Editing an antibody Fv against a carrier domain-containing protein

The target is a carrier domain-containing protein from Actinomycetes.

Target sequence, possibly a single domain: MVEQRVRAVIAAVFGIAPGELPERASPETVAGWSSLRQVRIMLALEQEFGVEIDPNLIPALTSDGAMTAFVADLVAENAA

Starting Fv, numbered sequentially along the heavy (H:) and light (L:) chains: VH: EVTLKESGPALVKPTQTLTLTCTFSGFSLDTDDVNVGWIRQPPGKALEWLANIFDEDNKRYNPSLKNRLTISKDTSKNQVVLTMTNMDPVDTATYYCARLAIFPFDVWGQGTMVTVSS VL: DIQMTQSPSSLSASVGDRVTITCLASEDIDNVLAWYQQKPGKAPKLLIYAASTLQSGVPSRFSGSGSGTDYTLTISSLQPEDFATYYCQQNYKTPLTFGGGTKVEIK

Every structure and binding outcome here is computed, and none comes from measurement.

1. The edit H:p.Phe54Thr replaces a CDR-H2 ring that rests against target Val13, Phe14 and Gly15. Predicted binding is greatly reduced, and the starting design remains the running best. Threonine only grazes Gly15, and H:Asn58 loses its hydrogen bonds to the target backbone. The small side chain probably leaves this surface uncovered, and new salt bridges from H:Glu56 to target Arg37 and Arg40 do not compensate.

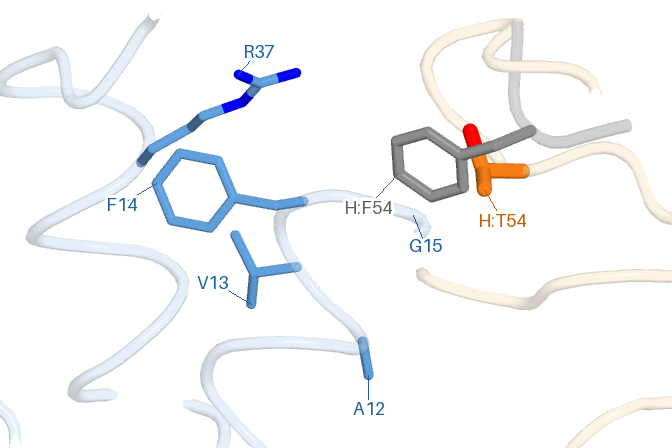
H:p.Phe54Thr beside target Val13, Phe14 and Gly15, with the old side chain gray, the new one orange and target residues blue. These views use one predicted model apiece and draw its polar contacts as dashes; a bond that most other predictions lack is treated as absent in the text.

2. Also in CDR-H2, H:p.Arg60Trp replaces an arginine that forms a salt bridge with target Glu20. The variant is a better predicted binder and becomes the running best. Tryptophan lies along target loop residues Gly15, Ile16 and Ala17. Its fit there appears to outweigh losing the salt bridge, an H:Asn58 hydrogen bond and the contact between H:Ile102 and target Ala12.

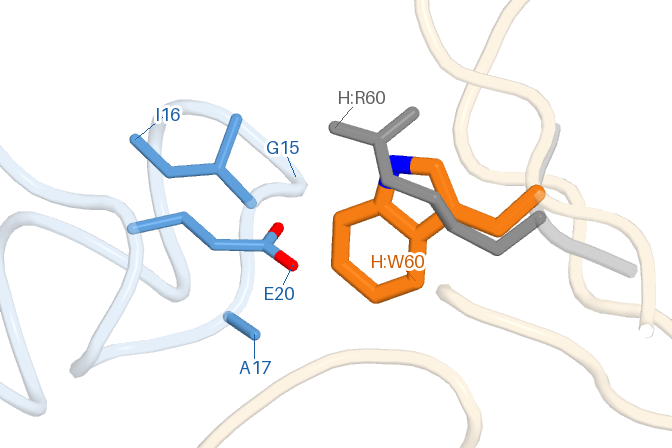
H:p.Arg60Trp with target Gly15, Ile16, Ala17 and Glu20.

3. H:p.Trp60His puts a smaller ring where tryptophan covers target Gly15 to Ala17. It underperforms in silico, so tryptophan stays. Histidine hydrogen-bonds to the Gly15 backbone but gives up the packing, while H:Asn58 loses its contacts with the same loop. Together these losses may explain the decline.

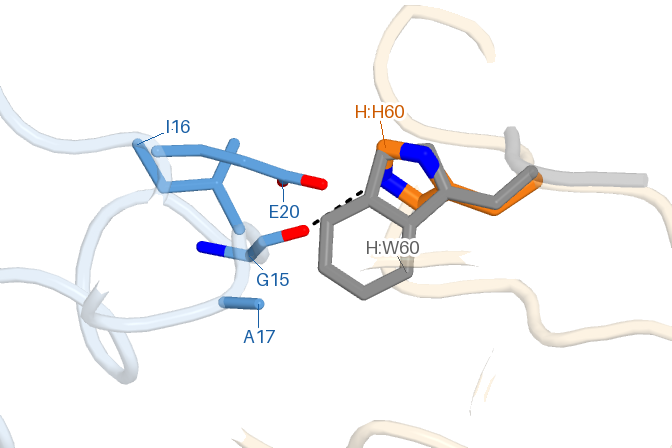
H:p.Trp60His near target Gly15, Ile16 and Ala17.

4. H:p.Phe54Gln exchanges the ring against target Val13, Phe14 and Gly15 for a flexible amide. Predicted affinity is much lower, and the edit is dropped. Glutamine merely brushes target Ala12 and Gly15, and H:Asn58 loses its hydrogen bond to the Phe14 backbone. As with threonine, a polar side chain seems a poor substitute for a broad nonpolar face.

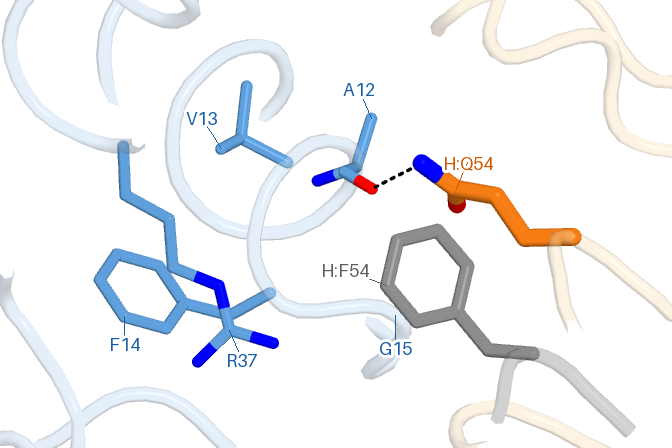
H:p.Phe54Gln alongside target Ala12 to Gly15.

5. In CDR-H1, H:p.Asp33Asn neutralizes an aspartate paired with target Arg40. Predicted binding is essentially unchanged, and the running best keeps aspartate. Asparagine makes no lasting target contact, while H:Ile102 gains one with target Val9. The salt bridge may contribute little overall, as often happens when water competes for the charges.

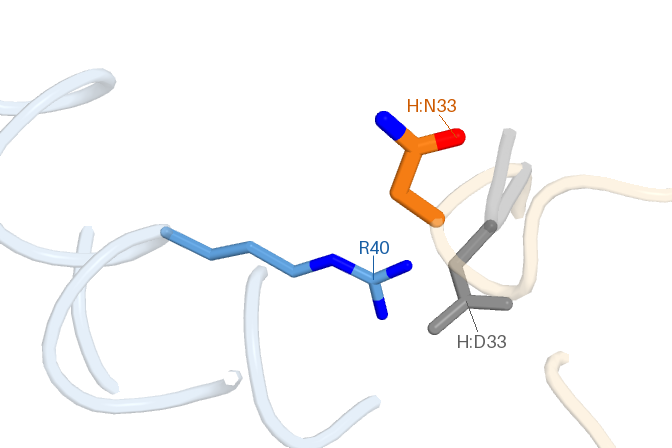
H:p.Asp33Asn and target Arg40.

6. H:p.Phe103Asp replaces a CDR-H3 ring touching target Ala8 with a short acid. The variant outperforms the running best in silico and takes its place, retaining H:Trp60. Aspartate forms a salt bridge with Arg5 on a target helix. H:Ile102 gains packing against target Val9 and Ala12, and L:Ala50 against Arg5. Both charge pairing and closer seating on the helix plausibly contribute.

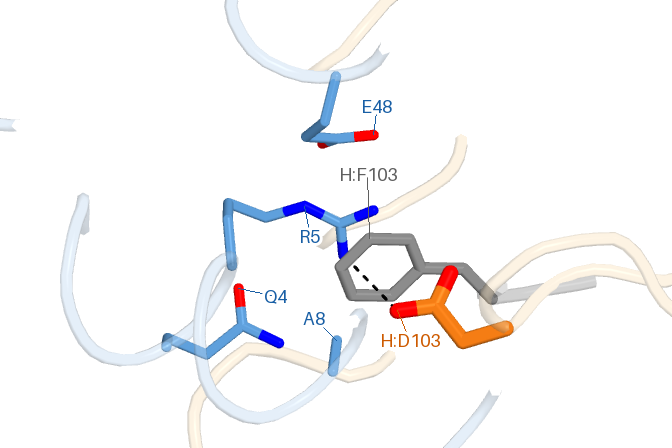
H:p.Phe103Asp with target Gln4, Arg5, Ala8 and Glu48.

7. L:p.Ala50Asp places an acid in CDR-L2, where alanine contacts target Arg5. The edit is computed to be strongly unfavorable and is discarded. This aspartate finds no stable partner on the target, and H:Ile102 loses target Val9. With H:Asp103 already engaging Arg5, a second carboxylate may bring repulsion and the cost of shedding water without earning a salt bridge.

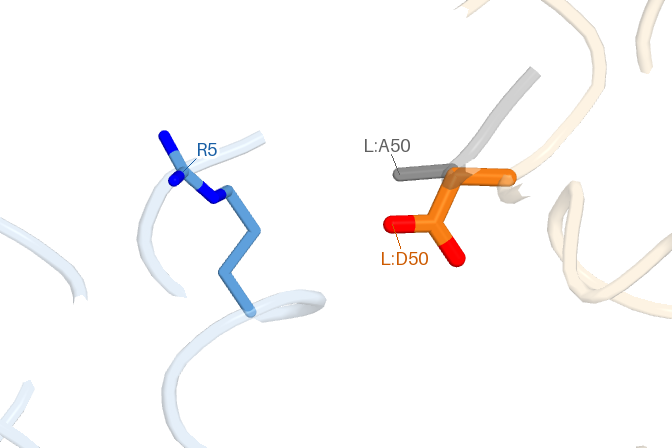
L:p.Ala50Asp next to target Arg5.

8. H:p.Asn35Pro changes a CDR-H1 residue that only skims target Gly15. The result is a far poorer predicted binder, so asparagine stays. The complex cannot be modelled reliably, leaving the new contacts unknown. Proline restricts the backbone and lacks an amide hydrogen, so it may distort the structure supporting the binding loops.

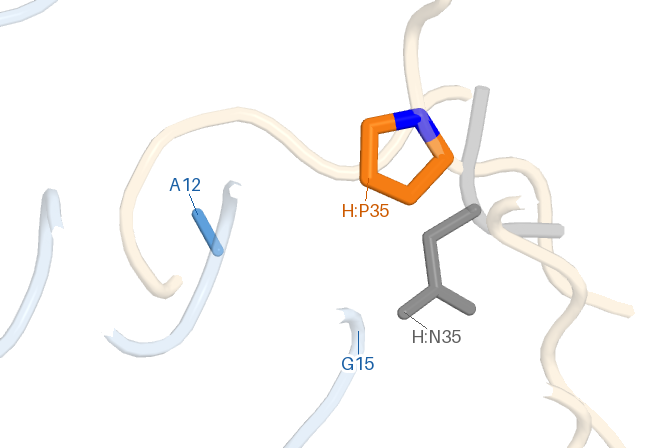
H:p.Asn35Pro with target Ala12 and Gly15.

9. H:p.Trp60Asn removes the indole that covers target Gly15 to Ala17 and now also hydrogen-bonds to the Gly15 backbone. Predicted affinity is about the same, and tryptophan is retained. Asparagine has no persistent target contact, and H:Asn58 no longer rests on Gly15. The contacts do not explain why these losses are tolerated, but evidently a large ring is not the only acceptable choice.

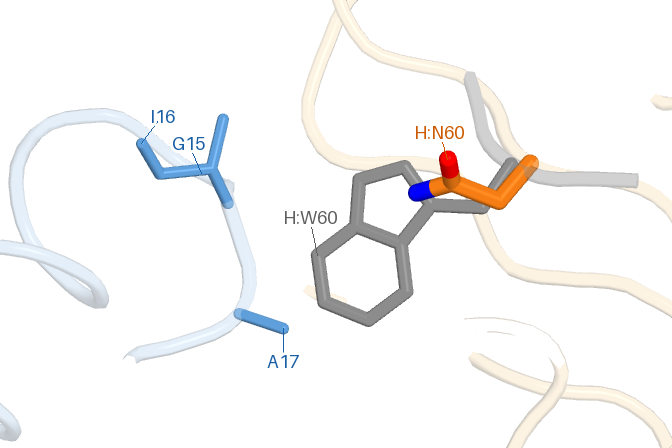
H:p.Trp60Asn beside target Gly15, Ile16 and Ala17.

10. In CDR-L3, L:p.Lys93Leu replaces a lysine lying against target Gly19. Predicted binding is reduced, and the running best stands. Leucine still touches Gly19, but L:Thr94 loses its backbone hydrogen bond to target Glu20, and L:Asp30 loses contact with target Gln4. Branching may disturb the neighboring residues, or the positive charge may be useful near Glu20.

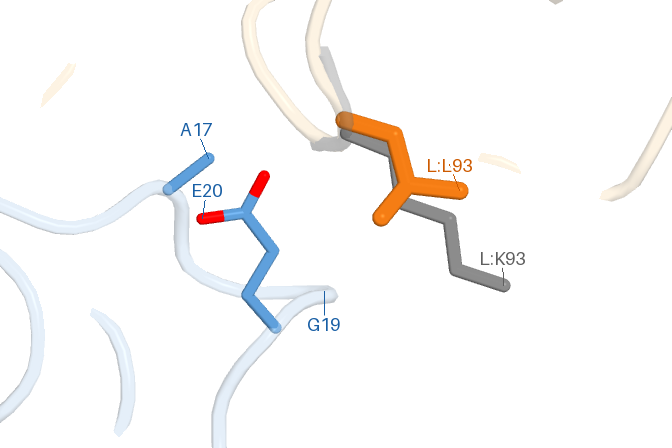
L:p.Lys93Leu near target Ala17, Gly19 and Glu20.

11. H:p.Trp60Leu substitutes an aliphatic side chain for the indole that spans target Gly15 to Ala17 and bonds to the backbone there. It underperforms by a wide margin in silico and is set aside. Leucine makes only glancing contact with Gly15 and Ile16, while H:Phe54 loses target Phe14 and H:Asn58 loses Gly15. Since asparagine is tolerated, lost packing at this position is an insufficient explanation, and the disturbance of H:Phe54 may matter.

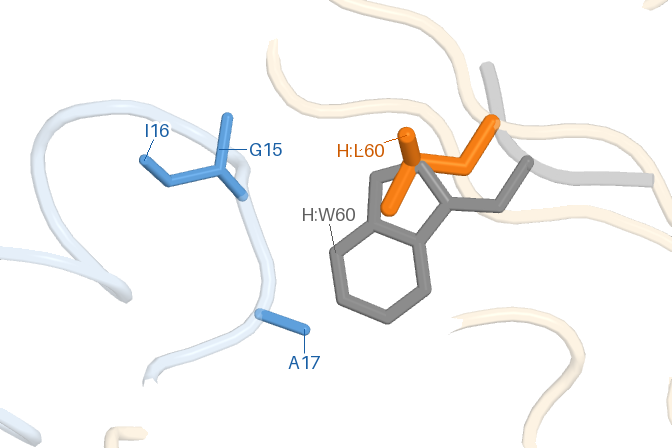
H:p.Trp60Leu with target Gly15, Ile16 and Ala17.

12. H:p.Ile102Lys introduces a charge where CDR-H3 sits against target Ala8, Val9 and Ala12. Predicted affinity is far lower, and isoleucine is kept. No dependable binding arrangement emerges. A likely reason is that this nonpolar helix face offers nothing to stabilize a charged amine.

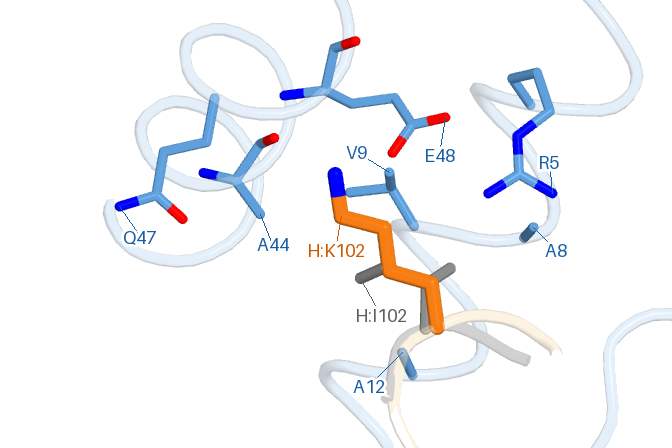
H:p.Ile102Lys laid onto the earlier design's pose, near target Arg5, Ala8, Val9 and Ala12.

13. H:p.Asp55Trp replaces a CDR-H2 aspartate that forms a salt bridge with target Arg37 in the running best. The change is computed to be highly unfavorable and is not carried forward. Tryptophan hydrogen-bonds to the backbone of target Val13 and leans on target Arg40, but H:Phe54, H:Asn58 and L:Asp30 each lose packing. The lost charge pair and added bulk probably cost more than the new contacts return.

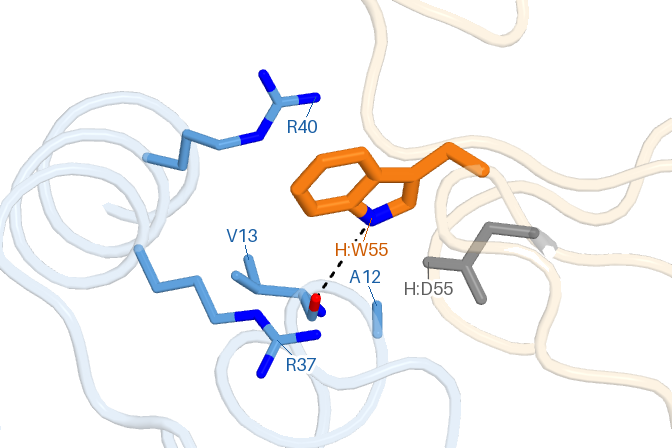
H:p.Asp55Trp with target Val13, Arg37 and Arg40, the old binder laid onto the new pose.

14. L:p.Tyr92Ser shrinks a CDR-L3 residue that covers target Pro18 and Gly19 and shares a backbone-to-backbone hydrogen bond with Gly19. This makes a much poorer predicted binder, so tyrosine remains. Serine scarcely reaches Gly19, and the Fv shifts, separating H:Asp55 from target Arg37 and costing H:Trp60 and L:Val32 packing. Aromatic rings sit well against proline, and this one likely helps orient the whole binder.

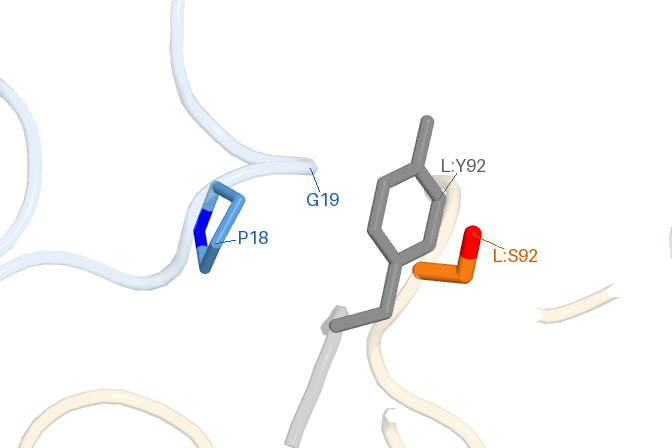
L:p.Tyr92Ser beside target Pro18 and Gly19.

15. H:p.Asp33Gln swaps the acid paired with target Arg40 for a longer, neutral amide. Predicted binding is sharply reduced, and aspartate stays. Glutamine hydrogen-bonds to Arg40 and lies against it, while H:Asn58 loses target Gly15. Because neutral asparagine is tolerated, the extra length is a likelier cause than the missing charge.

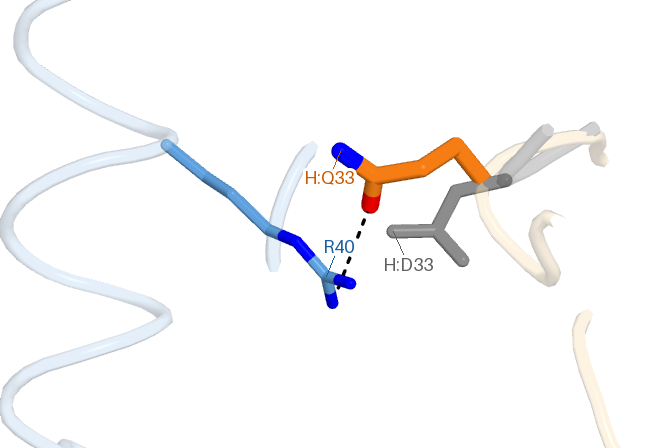
H:p.Asp33Gln and target Arg40.

16. L:p.Ser52Met alters a CDR-L2 serine with no consistent target contact. Predicted binding is effectively unchanged, and the edit is not adopted. Methionine does not engage the target either, which suggests that the position lies outside the working interface.

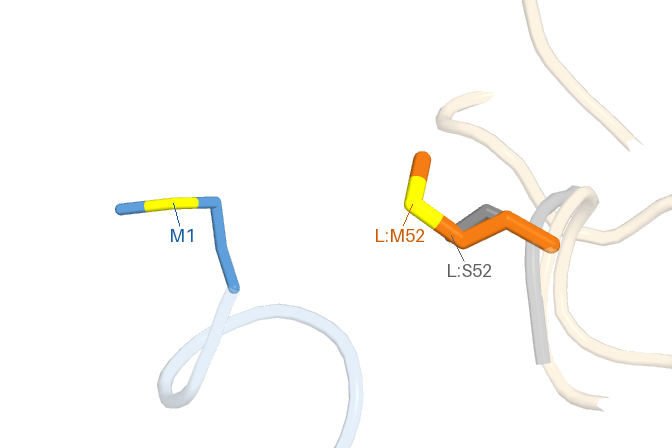
L:p.Ser52Met with target Met1.

The overall best design comes from trial 6 and carries H:p.Arg60Trp + H:p.Phe103Asp. It is a far better predicted binder than the starting Fv, and its interface is modelled with confidence.

Final sequence: VH: EVTLKESGPALVKPTQTLTLTCTFSGFSLDTDDVNVGWIRQPPGKALEWLANIFDEDNKWYNPSLKNRLTISKDTSKNQVVLTMTNMDPVDTATYYCARLAIDPFDVWGQGTMVTVSS VL: DIQMTQSPSSLSASVGDRVTITCLASEDIDNVLAWYQQKPGKAPKLLIYAASTLQSGVPSRFSGSGSGTDYTLTISSLQPEDFATYYCQQNYKTPLTFGGGTKVEIK

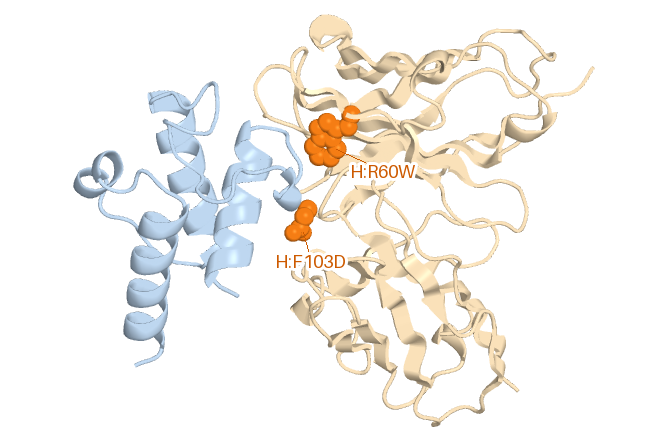
The final complex, with the target pale blue, the binder pale orange and side chains that differ from the start as orange spheres.

On the target helix bearing Arg5, the predictions favor an acid at H:103 to pair with that arginine, a small neutral neighbor such as L:Ala50, and nonpolar H:Ile102 against Ala8, Val9 and Ala12. Along the target stretch from Phe14 to Gly19, they favor aromatic side chains at H:54 and L:92, with tryptophan at H:60, although asparagine does about as well there. H:Asp55 is worth keeping opposite target Arg37, as is L:Lys93 beside L:Thr94, which hydrogen-bonds to target Glu20. At H:33, a short side chain appears to matter more than charge.

The predictions disfavor polar replacements for the rings at H:54 and L:92, lysine at H:102, a second acid at L:50, proline at H:35, histidine or leucine at H:60, and the larger residues tried at H:33 and H:55. They tend to reward a new contact when the surrounding interface stays largely intact.